The target is a bacterial DUF1735 domain-containing protein.

Target sequence: MKSKLFVAKTKMKKHYLFLSLIALLISSCEKDDFCIEPITPNMIVRFYNATNISETKAVNDLTINISNLDSIYTNVSIDSVVIPLDVTSNQIIYNFSSGTNVDILTIDYEVEEVFVSRSCGFKAIFNNVTITSDVSNDWIIGLTETLENTITIPTINDESAAHVQIFH

Starting minibinder sequence: MSEELRKKAEEILEEVYKEALEKGGKEEPQTIRISKEKFELLRKVVEEAEYHIAFIGNYVLFFQAYNSLMLIHSKTGLVILIRPE

Predicted complex (target, then binder):
Amino acid sequence: MKSKLFVAKTKMKKHYLFLSLIALLISSCEKDDFCIEPITPNMIVRFYNATNISETKAVNDLTINISNLDSIYTNVSIDSVVIPLDVTSNQIIYNFSSGTNVDILTIDYEVEEVFVSRSCGFKAIFNNVTITSDVSNDWIIGLTETLENTITIPTINDESAAHVQIFH
Amino acid sequence: MSEELRKKAEEILEEVYKEALEKGGKEEPQTIRISKEKFELLRKVVEEAEYHIAFIGNYVLFFQAYNSLMLIHSKTGLVILIRPE
């Protein structure tokens, strides 16, 4: 009788140790659940010379804004930009200005929520992305190598390369 | 967004921007780590912003990933990644 009771008490102590080890493992897994890989991609735009379409060309005094007060870039000289898209809508409209010359880009898309993992949850990707520059062409000459004012991108699902070319 | 929240966010973003500049911050996006408390404050600011794009002074803040925010300084074009510690 005593040996069986002693073994039962030892098993209970081992269960507490096992549960404690499980609790530590669970806590460690929760710390390792930081999601660092999946991204909701932003649209990457690169600027090119319209008269030499293989050559990148920085825009002088580039301003990109949603409203007169809300600018992502203000008077910068760069040849590549990051453009966030609105996951709560199917359209976003940006003003792209070179100095005082303003062109309007309308970006239309479908938002798809993609499951990544339990720790990362869902990300958004953008399908059937149609970018249209306004017909005024105040400084933007085209969005394609043939200088068209509209391009459709099947999917934006990462930021590994530029998605959109702007020729000016 | 309340003016108090905006002011706190601007202070955090100024600290992030300064740290990025000190690290040499003009090539590939630098990652700046902040406390979890500061990060959650910034996440709330972005979640409450129209288009999920927060405009705070010269700072533009939006999601890159669940635990990563992208910061652009509008006057320099510098891009910074913000992550929790």

All complex structures and effects on binding described here are computed, not measured.

## Design 1

With Phe62→Met + Ser74→His in the starting binder, computed binding goes down sharply. Phe62, on the binder's third strand, rests against target Asn42, Val82 and Pro84, whereas methionine reaches only Pro84. In a binder loop, His74 keeps the backbone hydrogen bond to target Thr74 and adds another bond to it, so the lost aromatic packing is the likelier cause.

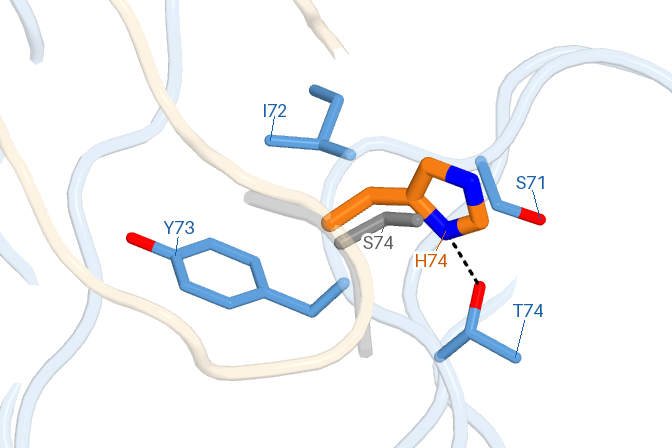
Ser74→His beside target Tyr73 and Thr74, with the old side chain gray, the new one orange and target residues blue. Dashes in these pictures mark polar contacts in a single prediction; a bond that most other predictions lack is treated as absent in the text.

## Design 2

Val79→Glu + Arg83→Lys, both on the binder's fifth strand, improves predicted binding. Valine had no stable partner, but Glu79 hydrogen-bonds to target Tyr73, whose hydroxyl suits a carboxylate. Neither residue at position 83 engages the target steadily here, and binder Met70 loses contact with target Val82. The new bond plausibly explains the gain, although it is not tested alone. This design becomes the parent.

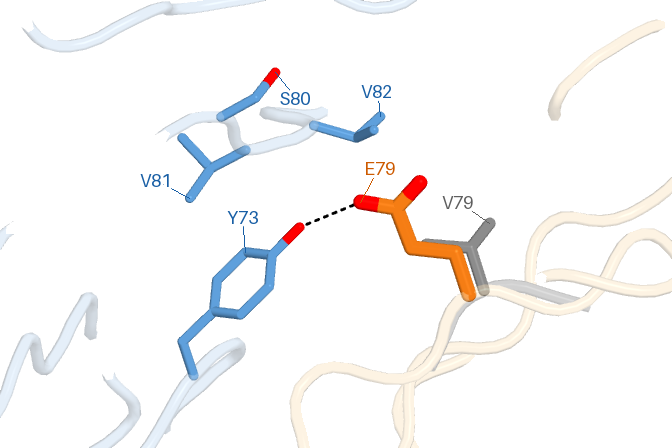
Val79→Glu with target Tyr73, Ser80, Val81 and Val82.

## Design 3

Tyr66→Ser + Glu79→Phe greatly decreases predicted affinity. In the binder, loop residue Tyr66 has no lasting contact in this parent, and serine only grazes target Ile36 and Ile39. Phe79 gives up the hydrogen bond to target Tyr73 without gaining any packing, which probably contributes to the loss.

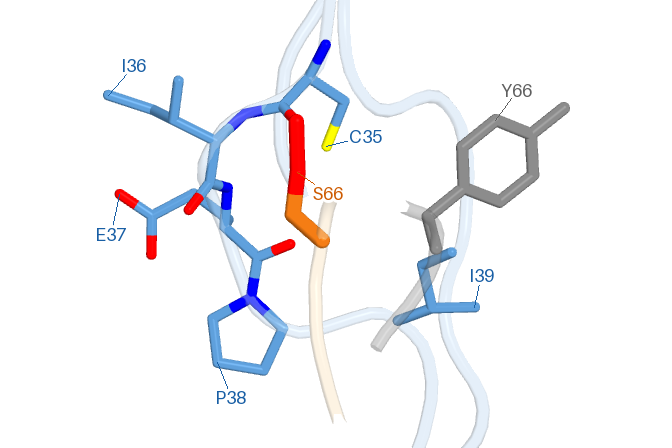
Tyr66→Ser beside the target segment from Cys35 to Ile39.

## Design 4

A binder carrying Val60→Leu + Ser74→Gly is predicted to bind far more weakly. In the parent, Val60 touches target Ile72 and Ser74 pairs its backbone with target Thr74. The variant cannot be placed reliably, so any explanation is tentative: leucine may crowd the interface, or glycine may loosen the loop.

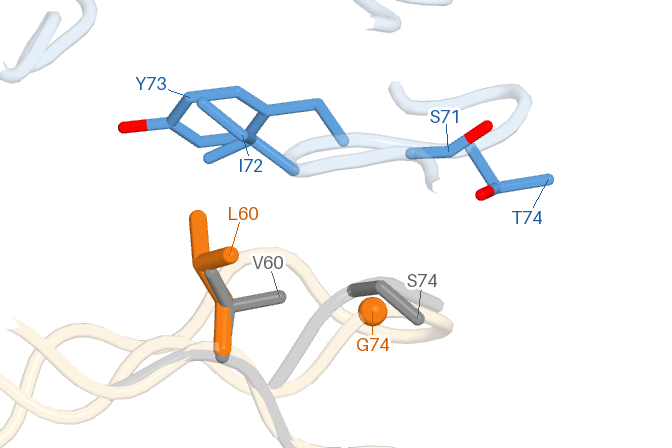
Val60→Leu + Ser74→Gly laid onto the parent's pose, near target Ile72 and Thr74.

## Design 5

With Tyr51→Ser + Lys75→Arg, predicted affinity increases. Binder Tyr51 lay against target Ile66 and Asp86; serine gives up Ile66 but hydrogen-bonds to Asp86, and neighboring binder His52 gains contact with target Val87. Arg75 rests on target Thr74 just as lysine did. The contacts thus point to position 51, where a small hydroxyl group may suit the aspartate. Both mutations are carried forward in the new parent.

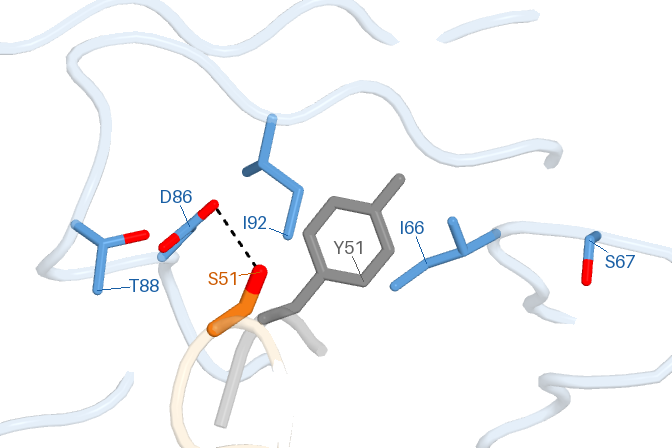
Tyr51→Ser with target Ile66, Asp86 and Thr88.

## Design 6

Leu61→Val + Tyr66→Glu strongly reduces predicted binding. In the current parent, Tyr66 lies against target Pro38 and Cys120. Glutamate meets target Ile39 instead, and the backbone hydrogen bond between binder Gln64 and target Thr40 disappears. Position 61 has no steady contact in either form, so any effect there is presumably indirect.

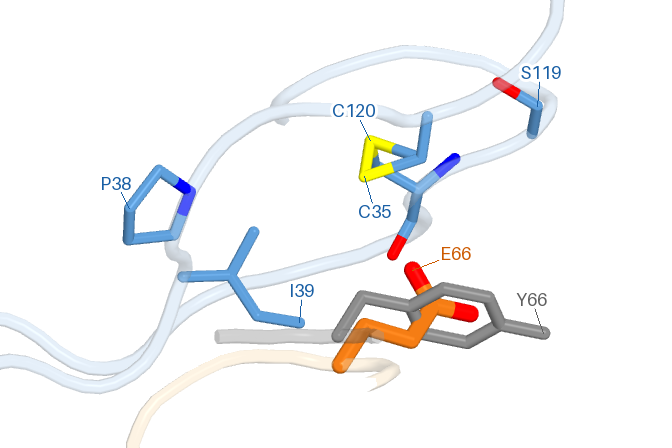
Tyr66→Glu with target Pro38, Ile39 and Cys120.

## Design 7

After Phe55→Glu + Arg75→Lys, computed binding goes down steeply. Phe55, on the binder's second strand, spans target Ile66, Asp70, Ser71 and Ile72, and the variant has no dependable pose. Lysine at 75 earlier made the same contact as arginine, so suspicion falls on the glutamate, which would put a negative charge beside isoleucines and an aspartate.

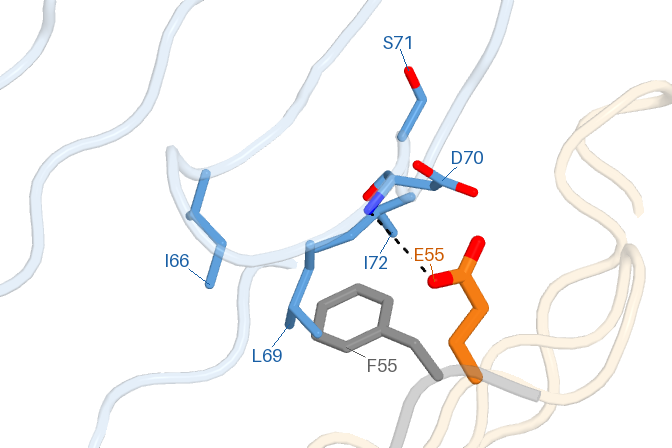
Phe55→Glu with target Ile66, Asp70, Ser71 and Ile72.

## Design 8

The predicted effect of Tyr59→Gly + Tyr66→Glu is strongly negative. Binder Glu66 trades the tyrosine's contacts with target Pro38 and Cys120 for packing on Gly121 and hydrogen bonds to the Phe122 backbone. Binder position 59 has no steady target contact, but glycine could destabilize its strand, so either mutation may be responsible.

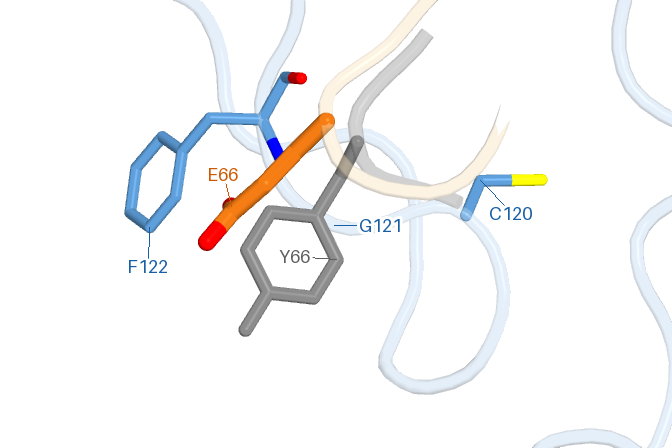
Tyr66→Glu near target Cys120, Gly121 and Phe122, with the parent laid onto the new pose.

## Design 9

Gly25→Ile + Ser51→Tyr reduces predicted binding. The restored tyrosine regains target Ile66 but forfeits the hydrogen bond to Asp86, consistent with a preference for serine here. Binder position 25 engages the target in neither form. Elsewhere, binder Ala65 picks up target Pro38, while binder Gln64 loses its backbone bond to target Thr40.

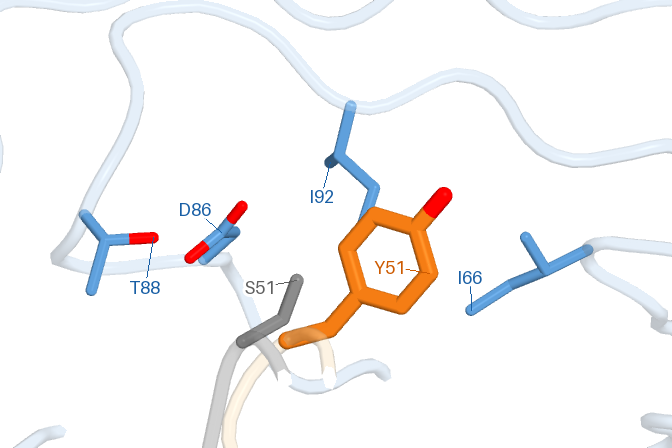
Ser51→Tyr with target Ile66, Asp86, Thr88 and Ile92.

## Design 10

With Phe62→Arg + Tyr66→Lys, predicted affinity decreases markedly. The binder adopts a different pose, in which Arg62 hydrogen-bonds to target Asn42 and the Thr40 backbone but leaves Val82 and Pro84. Binder Lys66 merely brushes target Glu113. The new polar bonds apparently cannot replace the packing of the two rings.

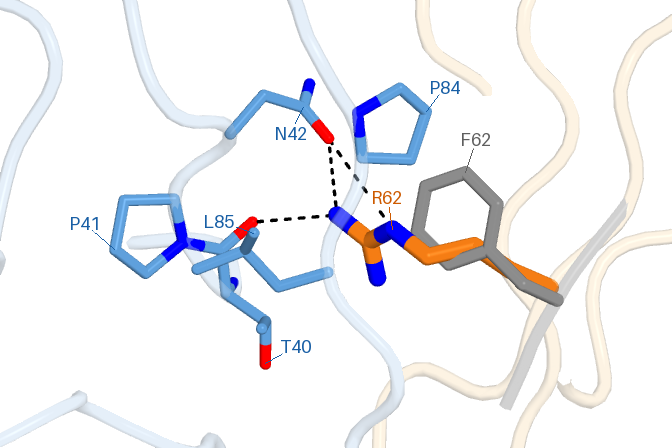
Phe62→Arg near target Thr40, Asn42 and Pro84, with the parent laid onto the new pose.

## Design 11

Phe62→Trp + Met70→Lys leaves predicted binding essentially unchanged. Tryptophan preserves the contacts with target Asn42, Val82 and Pro84 and adds a hydrogen bond to Asn42. Binder Met70 touches target Val82 in this parent, whereas lysine only skims Asn42. Binder His52, Phe63 and Glu79 also lose their respective links to target Val87, Asn42 and Tyr73. Gains and losses may cancel, and the parent is retained.

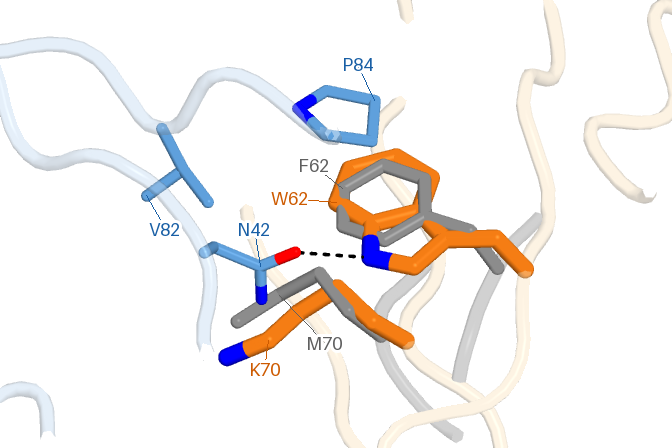
Phe62→Trp + Met70→Lys with target Asn42, Val82 and Pro84.

## Design 12

The His52→Asp + Ile72→Tyr variant is predicted to bind much more weakly. In the parent, these binder residues contact target Val87 and Tyr73, respectively. No trustworthy pose shows what replaces those contacts, but aspartate might be repelled by target Asp86, and tyrosine might be too bulky for its site.

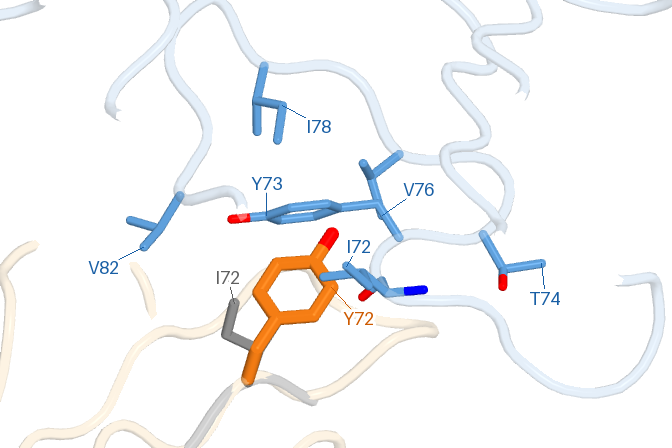
Ile72→Tyr laid onto the parent's pose, near target Tyr73, Val76 and Val82.

## Design 13

For Ser51→His + Val60→Leu, computed binding goes down substantially. The mutations alter the binder's partners for target Asp86 and Ile72, and the resulting placement is uncertain. Both designs containing Leu60 behave this way, which suggests that valine fits better, although leucine is never tested alone.

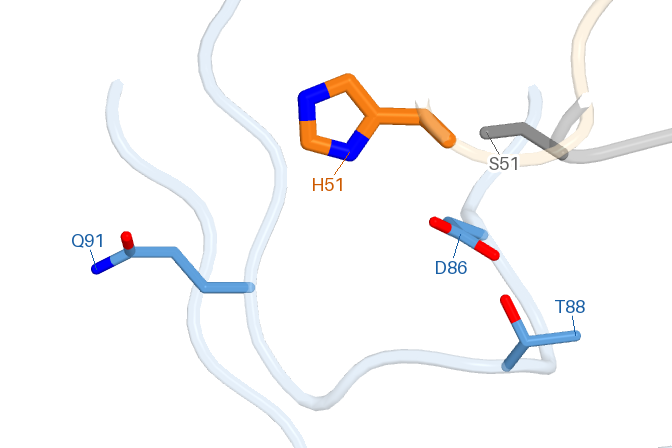
Ser51→His with target Asp86, Thr88 and Gln91.

## Design 14

Phe62→His + Thr76→Phe has a large negative predicted effect, and no reliable pose emerges. Histidine is smaller and more polar than phenylalanine and may cover target Val82 and Pro84 poorly. Binder Thr76 only lightly touched target Val76, but a large ring in that loop could also interfere.

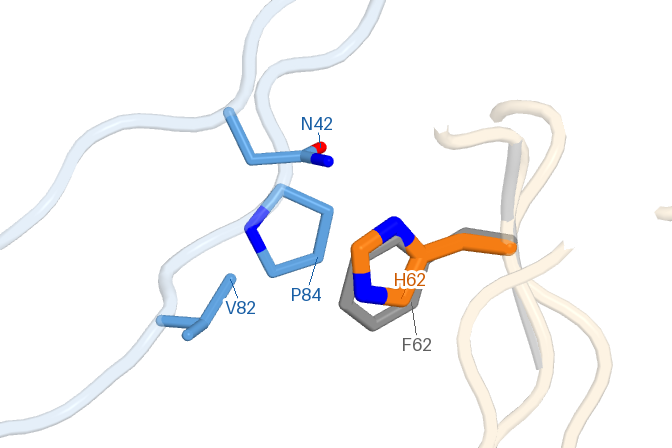
Phe62→His laid onto the parent's pose, with target Asn42, Val82 and Pro84.

## Design 15

With Gln64→Val + Glu79→Arg, predicted binding is greatly reduced. Binder Val64 keeps the backbone pairing with target Thr40 and adds contact with Ile39. Binder Arg79 lies against target Val82 instead of bonding to Tyr73, and binder His52 loses target Val87. As in design 3, removal of the glutamate is a plausible cause.

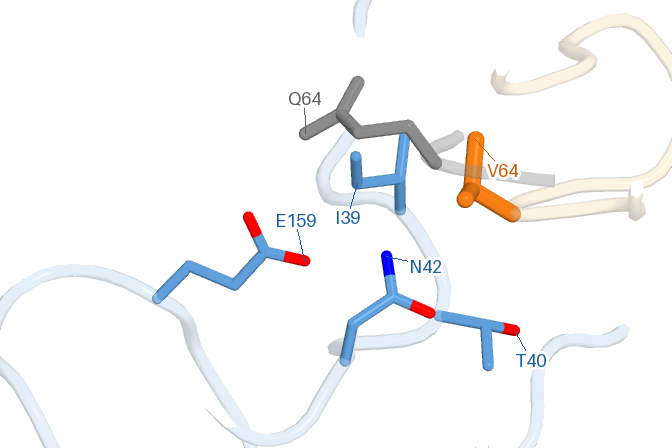
Gln64→Val with target Ile39, Thr40, Asn42 and Glu159.

## Design 16

Ile53→Leu + Phe62→Arg sharply decreases predicted affinity. Both original binder residues sit against target Pro84, so the pair may disrupt one nonpolar patch from two sides. The variant's pose is too uncertain to confirm this.

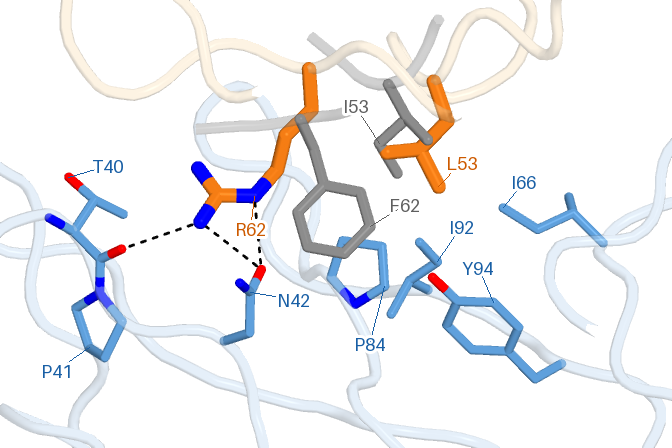
Ile53→Leu + Phe62→Arg with target Asn42, Ile66, Pro84 and Tyr94.

## What the predictions favor

The best design overall is design 5, which carries Tyr51→Ser + Lys75→Arg + Val79→Glu + Arg83→Lys. It is predicted to bind more tightly than the starting binder, with a confidently modelled interface.

Final sequence: MSEELRKKAEEILEEVYKEALEKGGKEEPQTIRISKEKFELLRKVVEEAESHIAFIGNYVLFFQAYNSLMLIHSRTGLEILIKPE

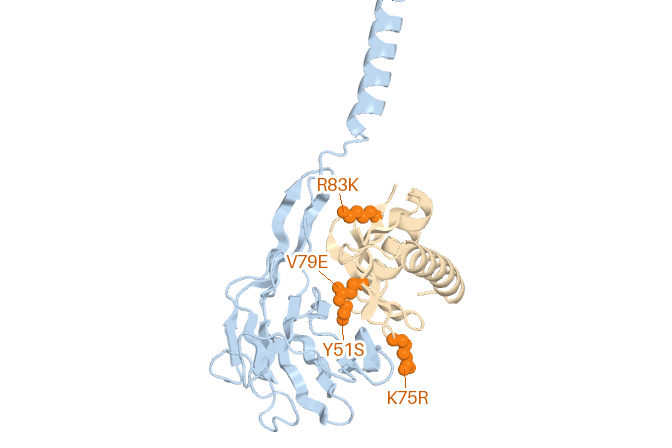
The final complex, with the target pale blue, the binder pale orange and side chains that differ from the start as orange spheres.

Because mutations always come in pairs, the preferences at single positions are inferences. The predictions favor a nonpolar center, with binder Phe55 and Val60 against target Ile72, binder Ile72 against target Tyr73, and binder Ile53 against target Pro84. Binder position 62 appears to need a large aromatic ring over target Val82 and Pro84, either phenylalanine or possibly tryptophan, while tyrosine at 66 covers target Pro38 and Cys120.

Around this center, the predictions favor specific polar partners: a small hydrogen-bonding residue at binder position 51 for target Asp86, and glutamate at 79 for target Tyr73. The backbones of binder Phe63, Gln64 and Ser74 bond to target Asn42, Thr40 and Thr74, respectively, and in the final model binder Lys83 forms a salt bridge with target Glu37.

The binder changes to avoid are charged replacements for the rings at 55, 62 and 66, smaller residues at 62, extra bulk at 60 or 72, and loss of Glu79. In these models, added hydrogen bonds do not rescue a design that gives up the aromatic packing at 62 or 66.